A nanobody against universal stress protein F

The starting design is a nanobody that sits with its CDRs and part of its framework against universal stress protein F from Alphaproteobacteria. All structures and binding outcomes described here are computational predictions, not measurements.

Target sequence: MFKSILVPVAPDHPERLEEQLAIARALAGDDARIAVLSVVETVPLYVAAEVPTVVFERAEDETRAALEKALDGTGLALEVVHGHAPTVILDKMREMAADLVIIRSHKPGLSDWVMGSTAGRVVRHASCSVHVIR

Starting nanobody: EVQLQASGGGFVQPGGSLRLSCAASGSMDGIWLVGWFRQAPGKEREFVSAILLTPSGVSYYADSVKGRFTISRDNSKNTVYLQMNSLRAEDTATYYCAPLGTSGSGSGYDYWGQGTQVTVSS

Predicted structure:
Amino acid sequence: MFKSILVPVAPDHPERLEEQLAIARALAGDDARIAVLSVVETVPLYVAAEVPTVVFERAEDETRAALEKALDGTGLALEVVHGHAPTVILDKMREMAADLVIIRSHKPGLSDWVMGSTAGRVVRHASCSVHVIR
Amino acid sequence: EVQLQASGGGFVQPGGSLRLSCAASGSMDGIWLVGWFRQAPGKEREFVSAILLTPSGVSYYADSVKGRFTISRDNSKNTVYLQMNSLRAEDTATYYCAPLGTSGSGSGYDYWGQGTQVTVSS
């Protein structure tokens, strides 16, 4: 059973977090730590400079609120970190000494098999088990 | 790995309407903010509109297009739309869409792409 579980999440489909948490609980040992992490990826500066700051601020507040609402009743807190998603996830994995990462990957059908760049980098570079949800 | 492509441009008379599409090459999963931009020849690129792809669907508009343009999405078609009404000559530009918020579901690095030309002229 796993003792330290990292669950990276995305705010666009907060209902999908329930599936990730169900898997985390099914694999969790007694007293397991479950950490829920949302990464807000940095856009290149030349793109960011063209966007009013309030748009980013409001969007980030809204996405955080949606994920926090999806965690209501779970007893789990959301951590939001800005950065390059695979880097942030692998750093958090090391920081918490995670023994499992449960990550969702976009993969459009078997004929178009390509693991998303974040999930692929996490699988290749993680020092622990990785459960990839389709 | 997700690339966004703008389409639907064309020629239109002042006061006319066009609907632009922003489509992903795959799923939009993990993209939670999409923006529209435009660039006229010899001018700087400027922000037009953005939409949250969360259940709330909150939208943002530059002052210059507020009340005339509407951004929306169709989850069943993995597409974001920009409905442009009451078009004016100053709306003539190449229009681009780009992911402005992602959470690690595969980011594309070709932010601007080809764009789609909108020409408003008599």

Numbering runs sequentially along each chain, without an antibody scheme. The binder's CDR1 lies by the target's Pro11 and Asp12, its CDR2 by the helix bearing Ala59 and Glu62, and its CDR3 along the strand at Glu41. Framework aromatics cover the target's Tyr46 to Val55 stretch. Each round alters the current lead, initially this design, and is compared with it.

Round 1. Q: What follows from changing the binder's Trp32 to Leu in CDR1? A: The variant ranks far worse and is dropped. Trp packs against the target's Pro11, Asp12, Val40, Ala59 and Thr63, whereas Leu misses Val40 and Ala59. Binder Thr102 also loses its hydrogen bonds to target Glu41. Leu is probably too small to span this site.

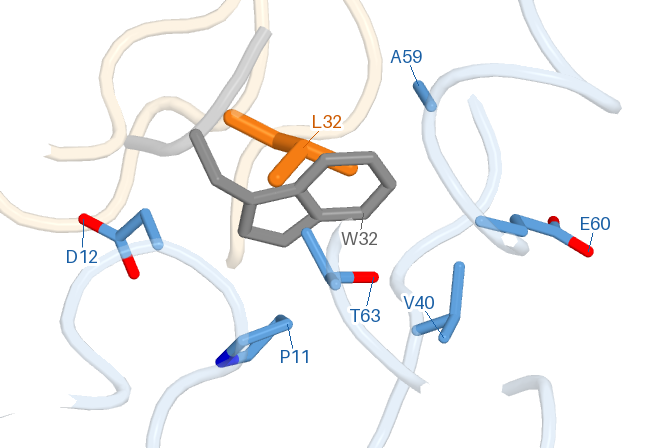
Trp32 to Leu near target Pro11, Val40 and Ala59, with the old side chain gray, the new one orange and target residues blue. Only one of the repeated predictions is pictured each time, with dashes for its possible hydrogen bonds; the text goes by what most predictions agree on, which may be fewer bonds.

Round 2. Q: How does Gly104 to Ala in CDR3 fare? A: Predicted binding is essentially unchanged, so Gly stays. Both residues only graze the target near Glu41 and Thr118, and the added methyl finds no real packing.

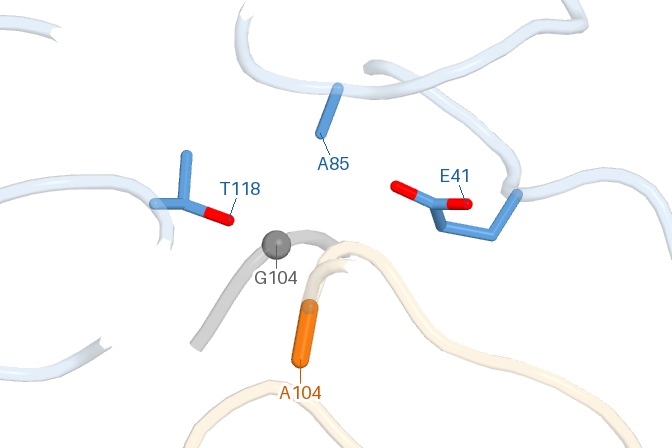
Gly104 to Ala beside target Glu41, Ala85 and Thr118.

Round 3. Q: What does Leu52 to Tyr in CDR2 do? A: It ranks about level, and the current lead stands. Tyr keeps Leu's packing on target Ala59 and Glu62 and adds hydrogen bonds to the backbone of Val55 and Ala59. Binder Trp32, Leu33 and Phe47 each give up some packing, which may offset the gain.

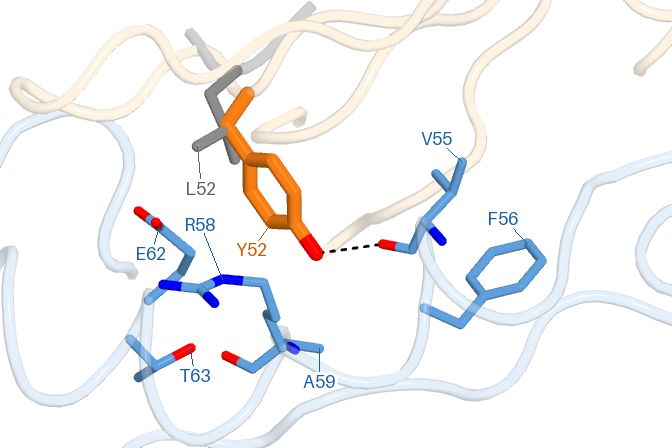
Leu52 to Tyr beside target Val55, Ala59 and Glu62.

Round 4. Q: What happens with Ile31 to Lys and Leu33 to Trp in CDR1, plus Leu53 to His in CDR2? A: Predicted binding is greatly reduced, and the set is discarded. Leu33 originally rests on target Phe56 and Ala59, while the other positions just brush Asp12. The variant cannot be placed reliably, and no single substitution can be blamed.

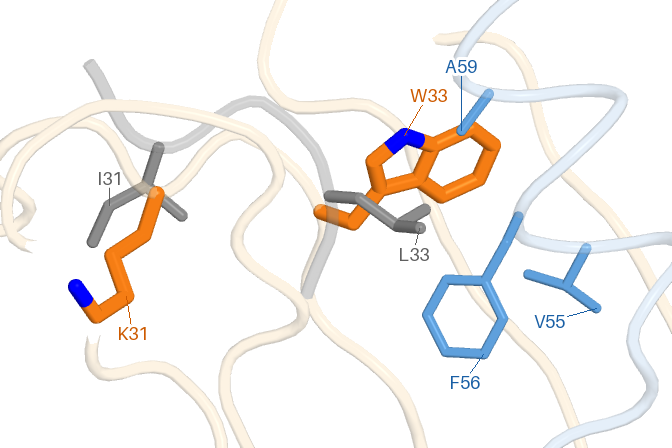
Leu33 to Trp and Ile31 to Lys, with target Val55, Phe56 and Ala59.

Round 5. Q: How does Trp32 to Val in CDR1 compare? A: It is expected to reduce affinity, so Trp remains. Like Leu, Val touches target Pro11, Asp12 and Thr63 but reaches neither Val40 nor Ala59, again suggesting that size matters.

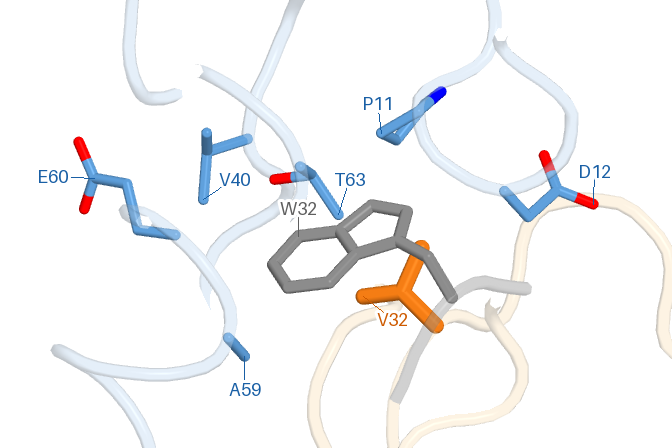
Trp32 to Val near target Pro11, Asp12 and Thr63.

Round 6. Q: And Trp32 to Met? A: This ranks far worse and is set aside. Of Trp's target partners, Met retains only Ala59, and binder Thr102 again loses its bonds to Glu41. A broad, rigid ring apparently fills this site better than an aliphatic or flexible chain.

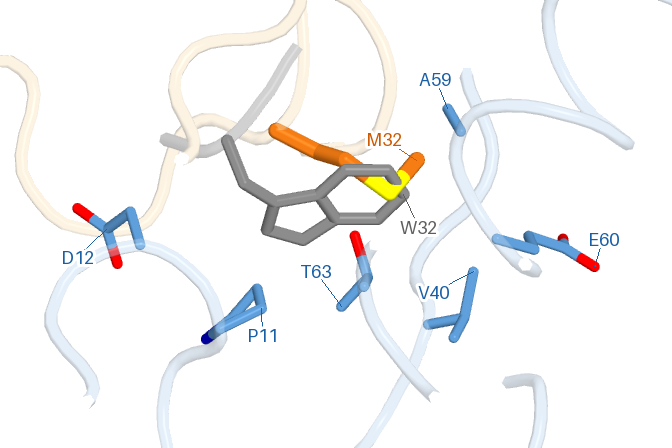
Trp32 to Met near target Val40, Ala59 and Thr63.

Round 7. Q: What comes of Asp29 to Tyr, Leu53 to Tyr and Gly104 to Gln, one in each CDR? A: The combination ranks far worse and is not kept. Asp29, though close to the like-charged target Asp12, hydrogen-bonds to His13 and forms a salt bridge with Arg16, which neutral Tyr cannot do. The other positions have little contact to lose. With no dependable pose and simultaneous changes, the cause stays uncertain.

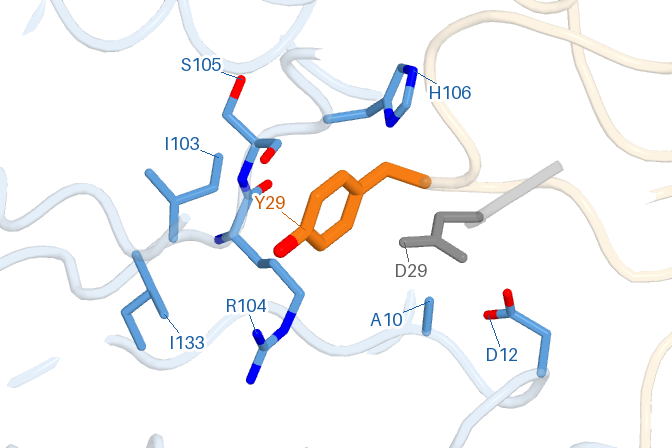
Asp29 to Tyr, overlaid on the earlier design's pose, near target Ala10, Asp12 and His106.

Round 8. Q: What is the effect of Ser103 to Trp in CDR3? A: The ranking barely moves, and Ser is retained. Ser packs on target Ala10, while Trp also reaches Pro8, Val9, Val39, Ile89, His106 and Thr118. However, binder Thr102 loses its backbone pairing with Glu41, perhaps the price of fitting the ring.

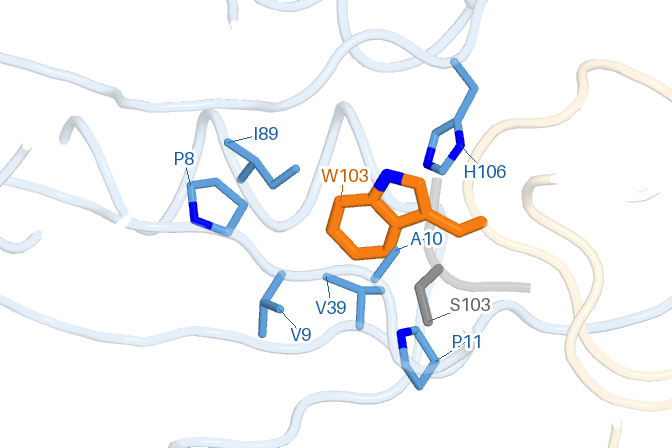
Ser103 to Trp among target Pro8, Ala10, Val39 and Ile89.

Round 9. Q: How does Ser105 to Arg in CDR3 turn out? A: Predicted binding is improved, making this the current lead. Ser scarcely meets target His106 and Thr118, whereas Arg packs on His106. The backbones of binder Arg105 and Ser103 also gain hydrogen bonds to Glu41. The benefit may come from longer reach and a better seated loop rather than from charge.

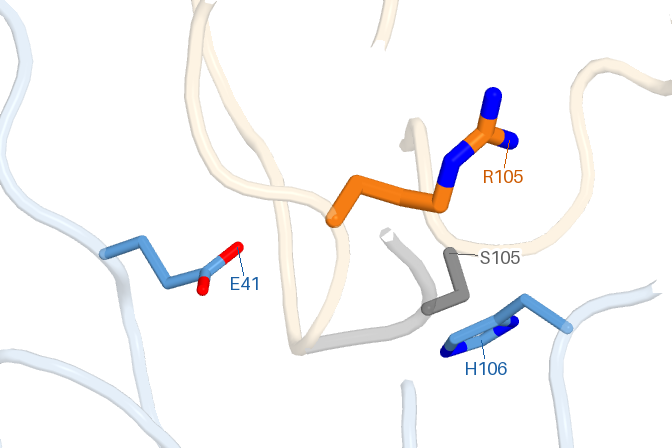
Ser105 to Arg beside target Glu41 and His106.

Round 10. Q: What does Leu100 to Ile in CDR3 do? A: It is expected to reduce affinity sharply, so Leu stays. Leu packs on target Val51, but the Ile variant has no trustworthy pose. Since both are equally large and hydrophobic, Ile's branching next to the backbone may be the problem.

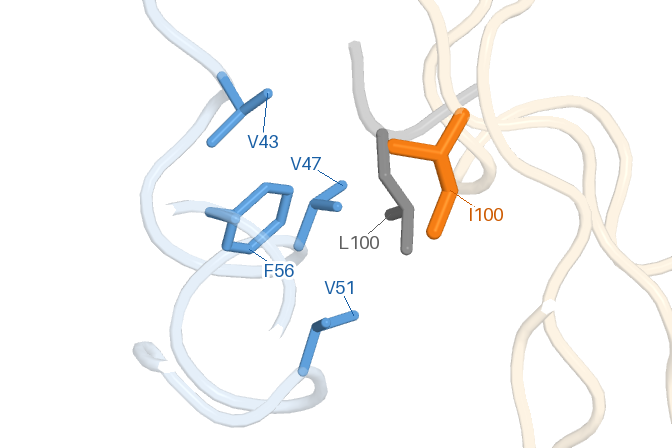
Leu100 to Ile near target Val43, Val47, Val51 and Phe56.

Round 11. Q: How does Leu53 to Val in CDR2 fare? A: It ranks worse and is passed over. Either residue hardly touches target Asp12, and binder Thr54 even gains packing there. The contacts do not explain the decline.

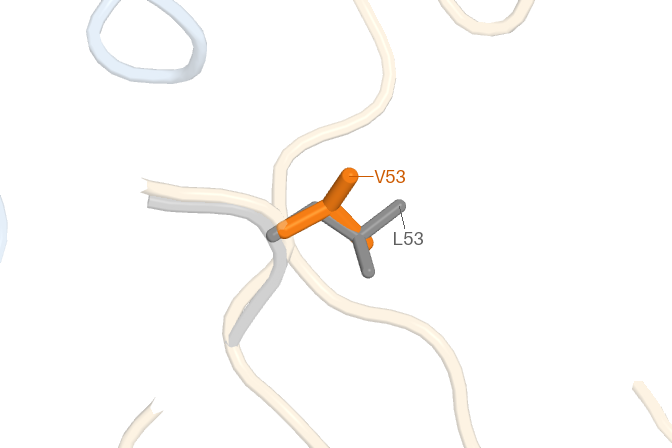
Leu53 to Val, with no target residue close enough to draw.

Round 12. Q: What follows from Thr54 to Gly in CDR2, with Leu100 to Gly and Gly106 to Lys in CDR3? A: Predicted binding falls steeply, and the current lead holds. Before the substitutions, Thr54 packs on target Pro11, Leu100 packs on Val51, and Gly106's backbone bonds to Glu41. Afterward, no convincing pose emerges. Stripping away packing side chains plausibly contributes, but the effects cannot be separated.

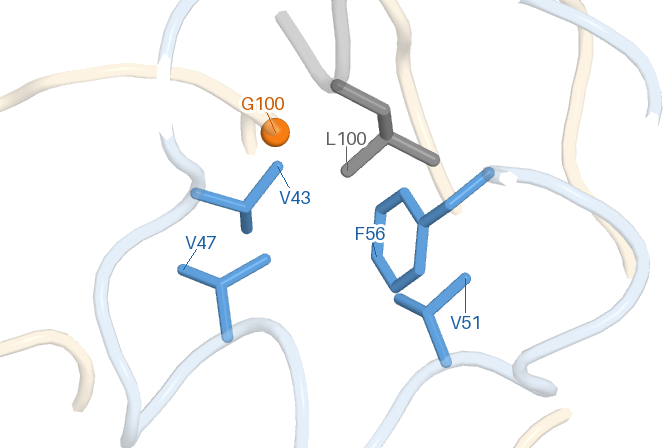
Leu100 to Gly near target Val47, Val51 and Phe56.

Round 13. Q: What about Leu33 to Gly in CDR1? A: The design ranks worse, and Leu is kept. Leu's packing on target Phe56 and Ala59 disappears and the pose shifts, costing binder Asp29 its salt bridge to Arg16 and Gly30 its bond to Asp12. Leu33 seems to help position the whole loop.

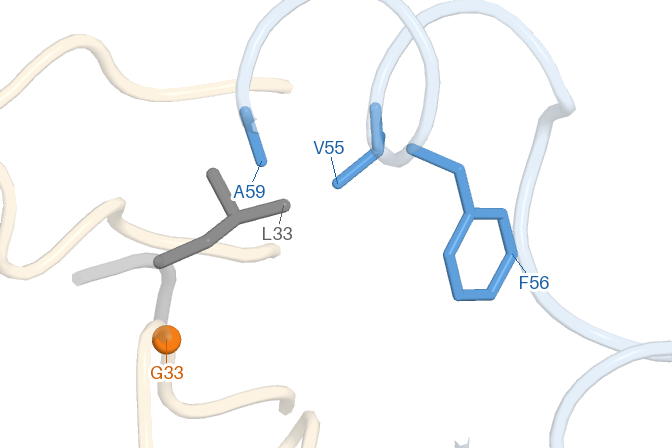
Leu33 to Gly beside target Val55, Phe56 and Ala59.

Round 14. Q: What results from Val58 to Tyr in CDR2, with Gly106 to Asn and Tyr111 to Leu in CDR3? A: Predicted binding is reduced, so none is carried forward. Tyr58 gains packing on target Arg58, but Leu111 keeps only Pro44 and Val47, losing Tyr46. Asn106 makes no lasting contact, and the backbone bonds to target Glu41 from binder positions 102, 103, 105 and 106 vanish. That loosening may matter, though no substitution is isolated.

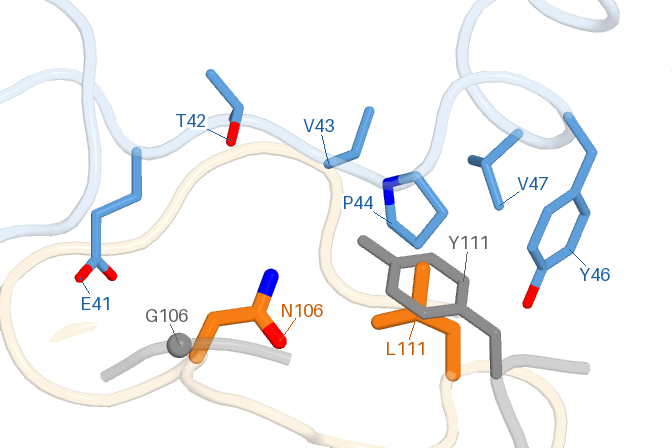
Tyr111 to Leu and Gly106 to Asn, with target Glu41, Pro44, Tyr46 and Val47.

Round 15. Q: What results from Val58 to Ser in CDR2, with Gly104 to Arg and Gly106 to Leu in CDR3? A: The set ranks better and becomes the current lead. Ser58 hydrogen-bonds to target Glu62, which Val only skims. Arg104 trades Gly's backbone bonds to Glu41 and Thr118 for packing on target His106. Leu106 keeps the backbone bond to Glu41 and adds packing on Glu41 and Val43. Binder Arg105 now lies against target His84, close to the like-charged Arg121. The credit belongs to the set as a whole.

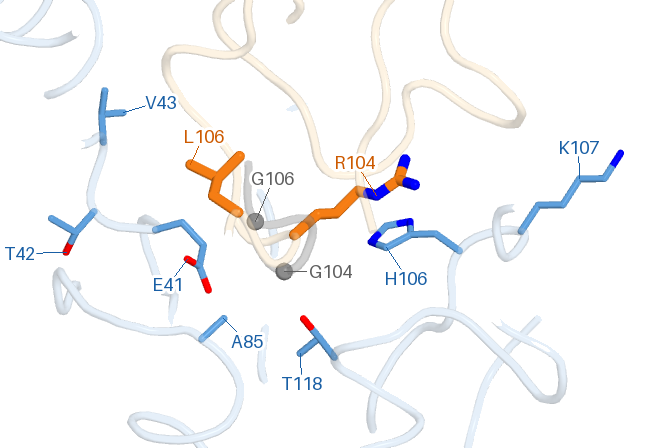
Gly104 to Arg and Gly106 to Leu, with target Glu41, Val43 and His106.

Round 16. Q: How does Arg105 to Trp in CDR3 compare? A: It is expected to enhance affinity and is adopted. Trp keeps the packing on target His84, extends it to Pro86, Ser117 and Arg121, and bonds to Thr118 through its backbone. Binder Leu106 loses its packing on Glu41. A large neutral ring probably suits this patch because it covers more surface and removes the repulsion from Arg121.

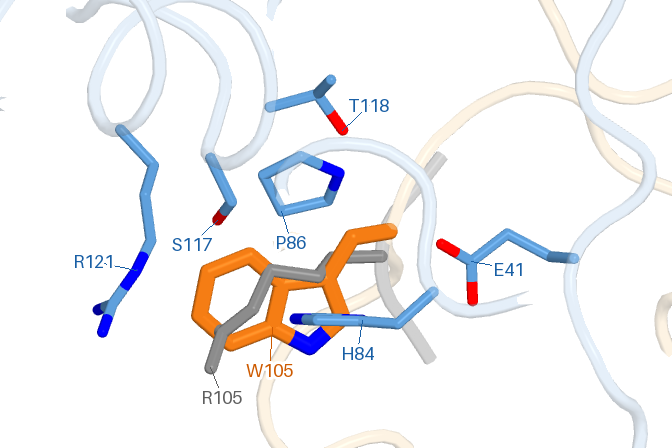
Arg105 to Trp among target His84, Pro86, Ser117 and Arg121.

The best design overall carries Val58 to Ser, Gly104 to Arg, Ser105 to Trp and Gly106 to Leu. It ranks far better than the start, with a confidently predicted interface.

Final nanobody: EVQLQASGGGFVQPGGSLRLSCAASGSMDGIWLVGWFRQAPGKEREFVSAILLTPSGSSYYADSVKGRFTISRDNSKNTVYLQMNSLRAEDTATYYCAPLGTSRWLSGYDYWGQGTQVTVSS

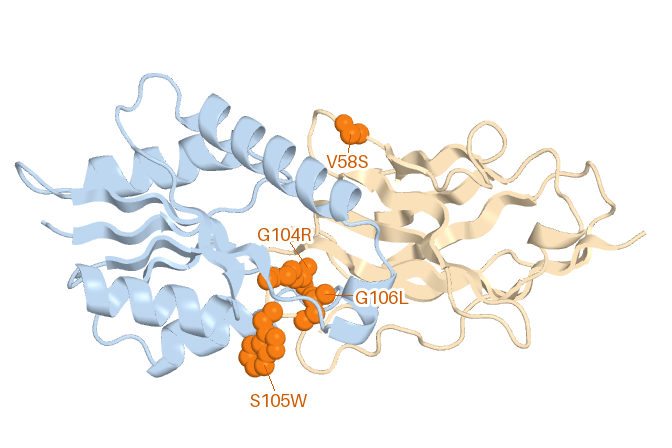
The final complex, with the target pale blue, the binder pale orange and side chains that differ from the start as orange spheres.

For this target, the predictions favor a broad aromatic at binder position 32, between target Pro11 and Val40, and another at 105, against His84, Pro86 and Arg121. They favor Leu33 on target Phe56, Leu100 on Val51, and Leu at 53 for unclear reasons. The best model also keeps binder Asp29 paired with Arg16, Thr102's backbone paired with Glu41, hydroxyl groups facing Glu62, and aromatics over the target's Tyr46 to Val55 stretch, although these are not tested singly. The predictions argue against shrinking binder Trp32 or Leu33, putting Ile at 100, and probably placing positive charge beside target Arg121. Extra bulk at binder position 52 or 103 brings no expected benefit, possibly because it displaces existing contacts.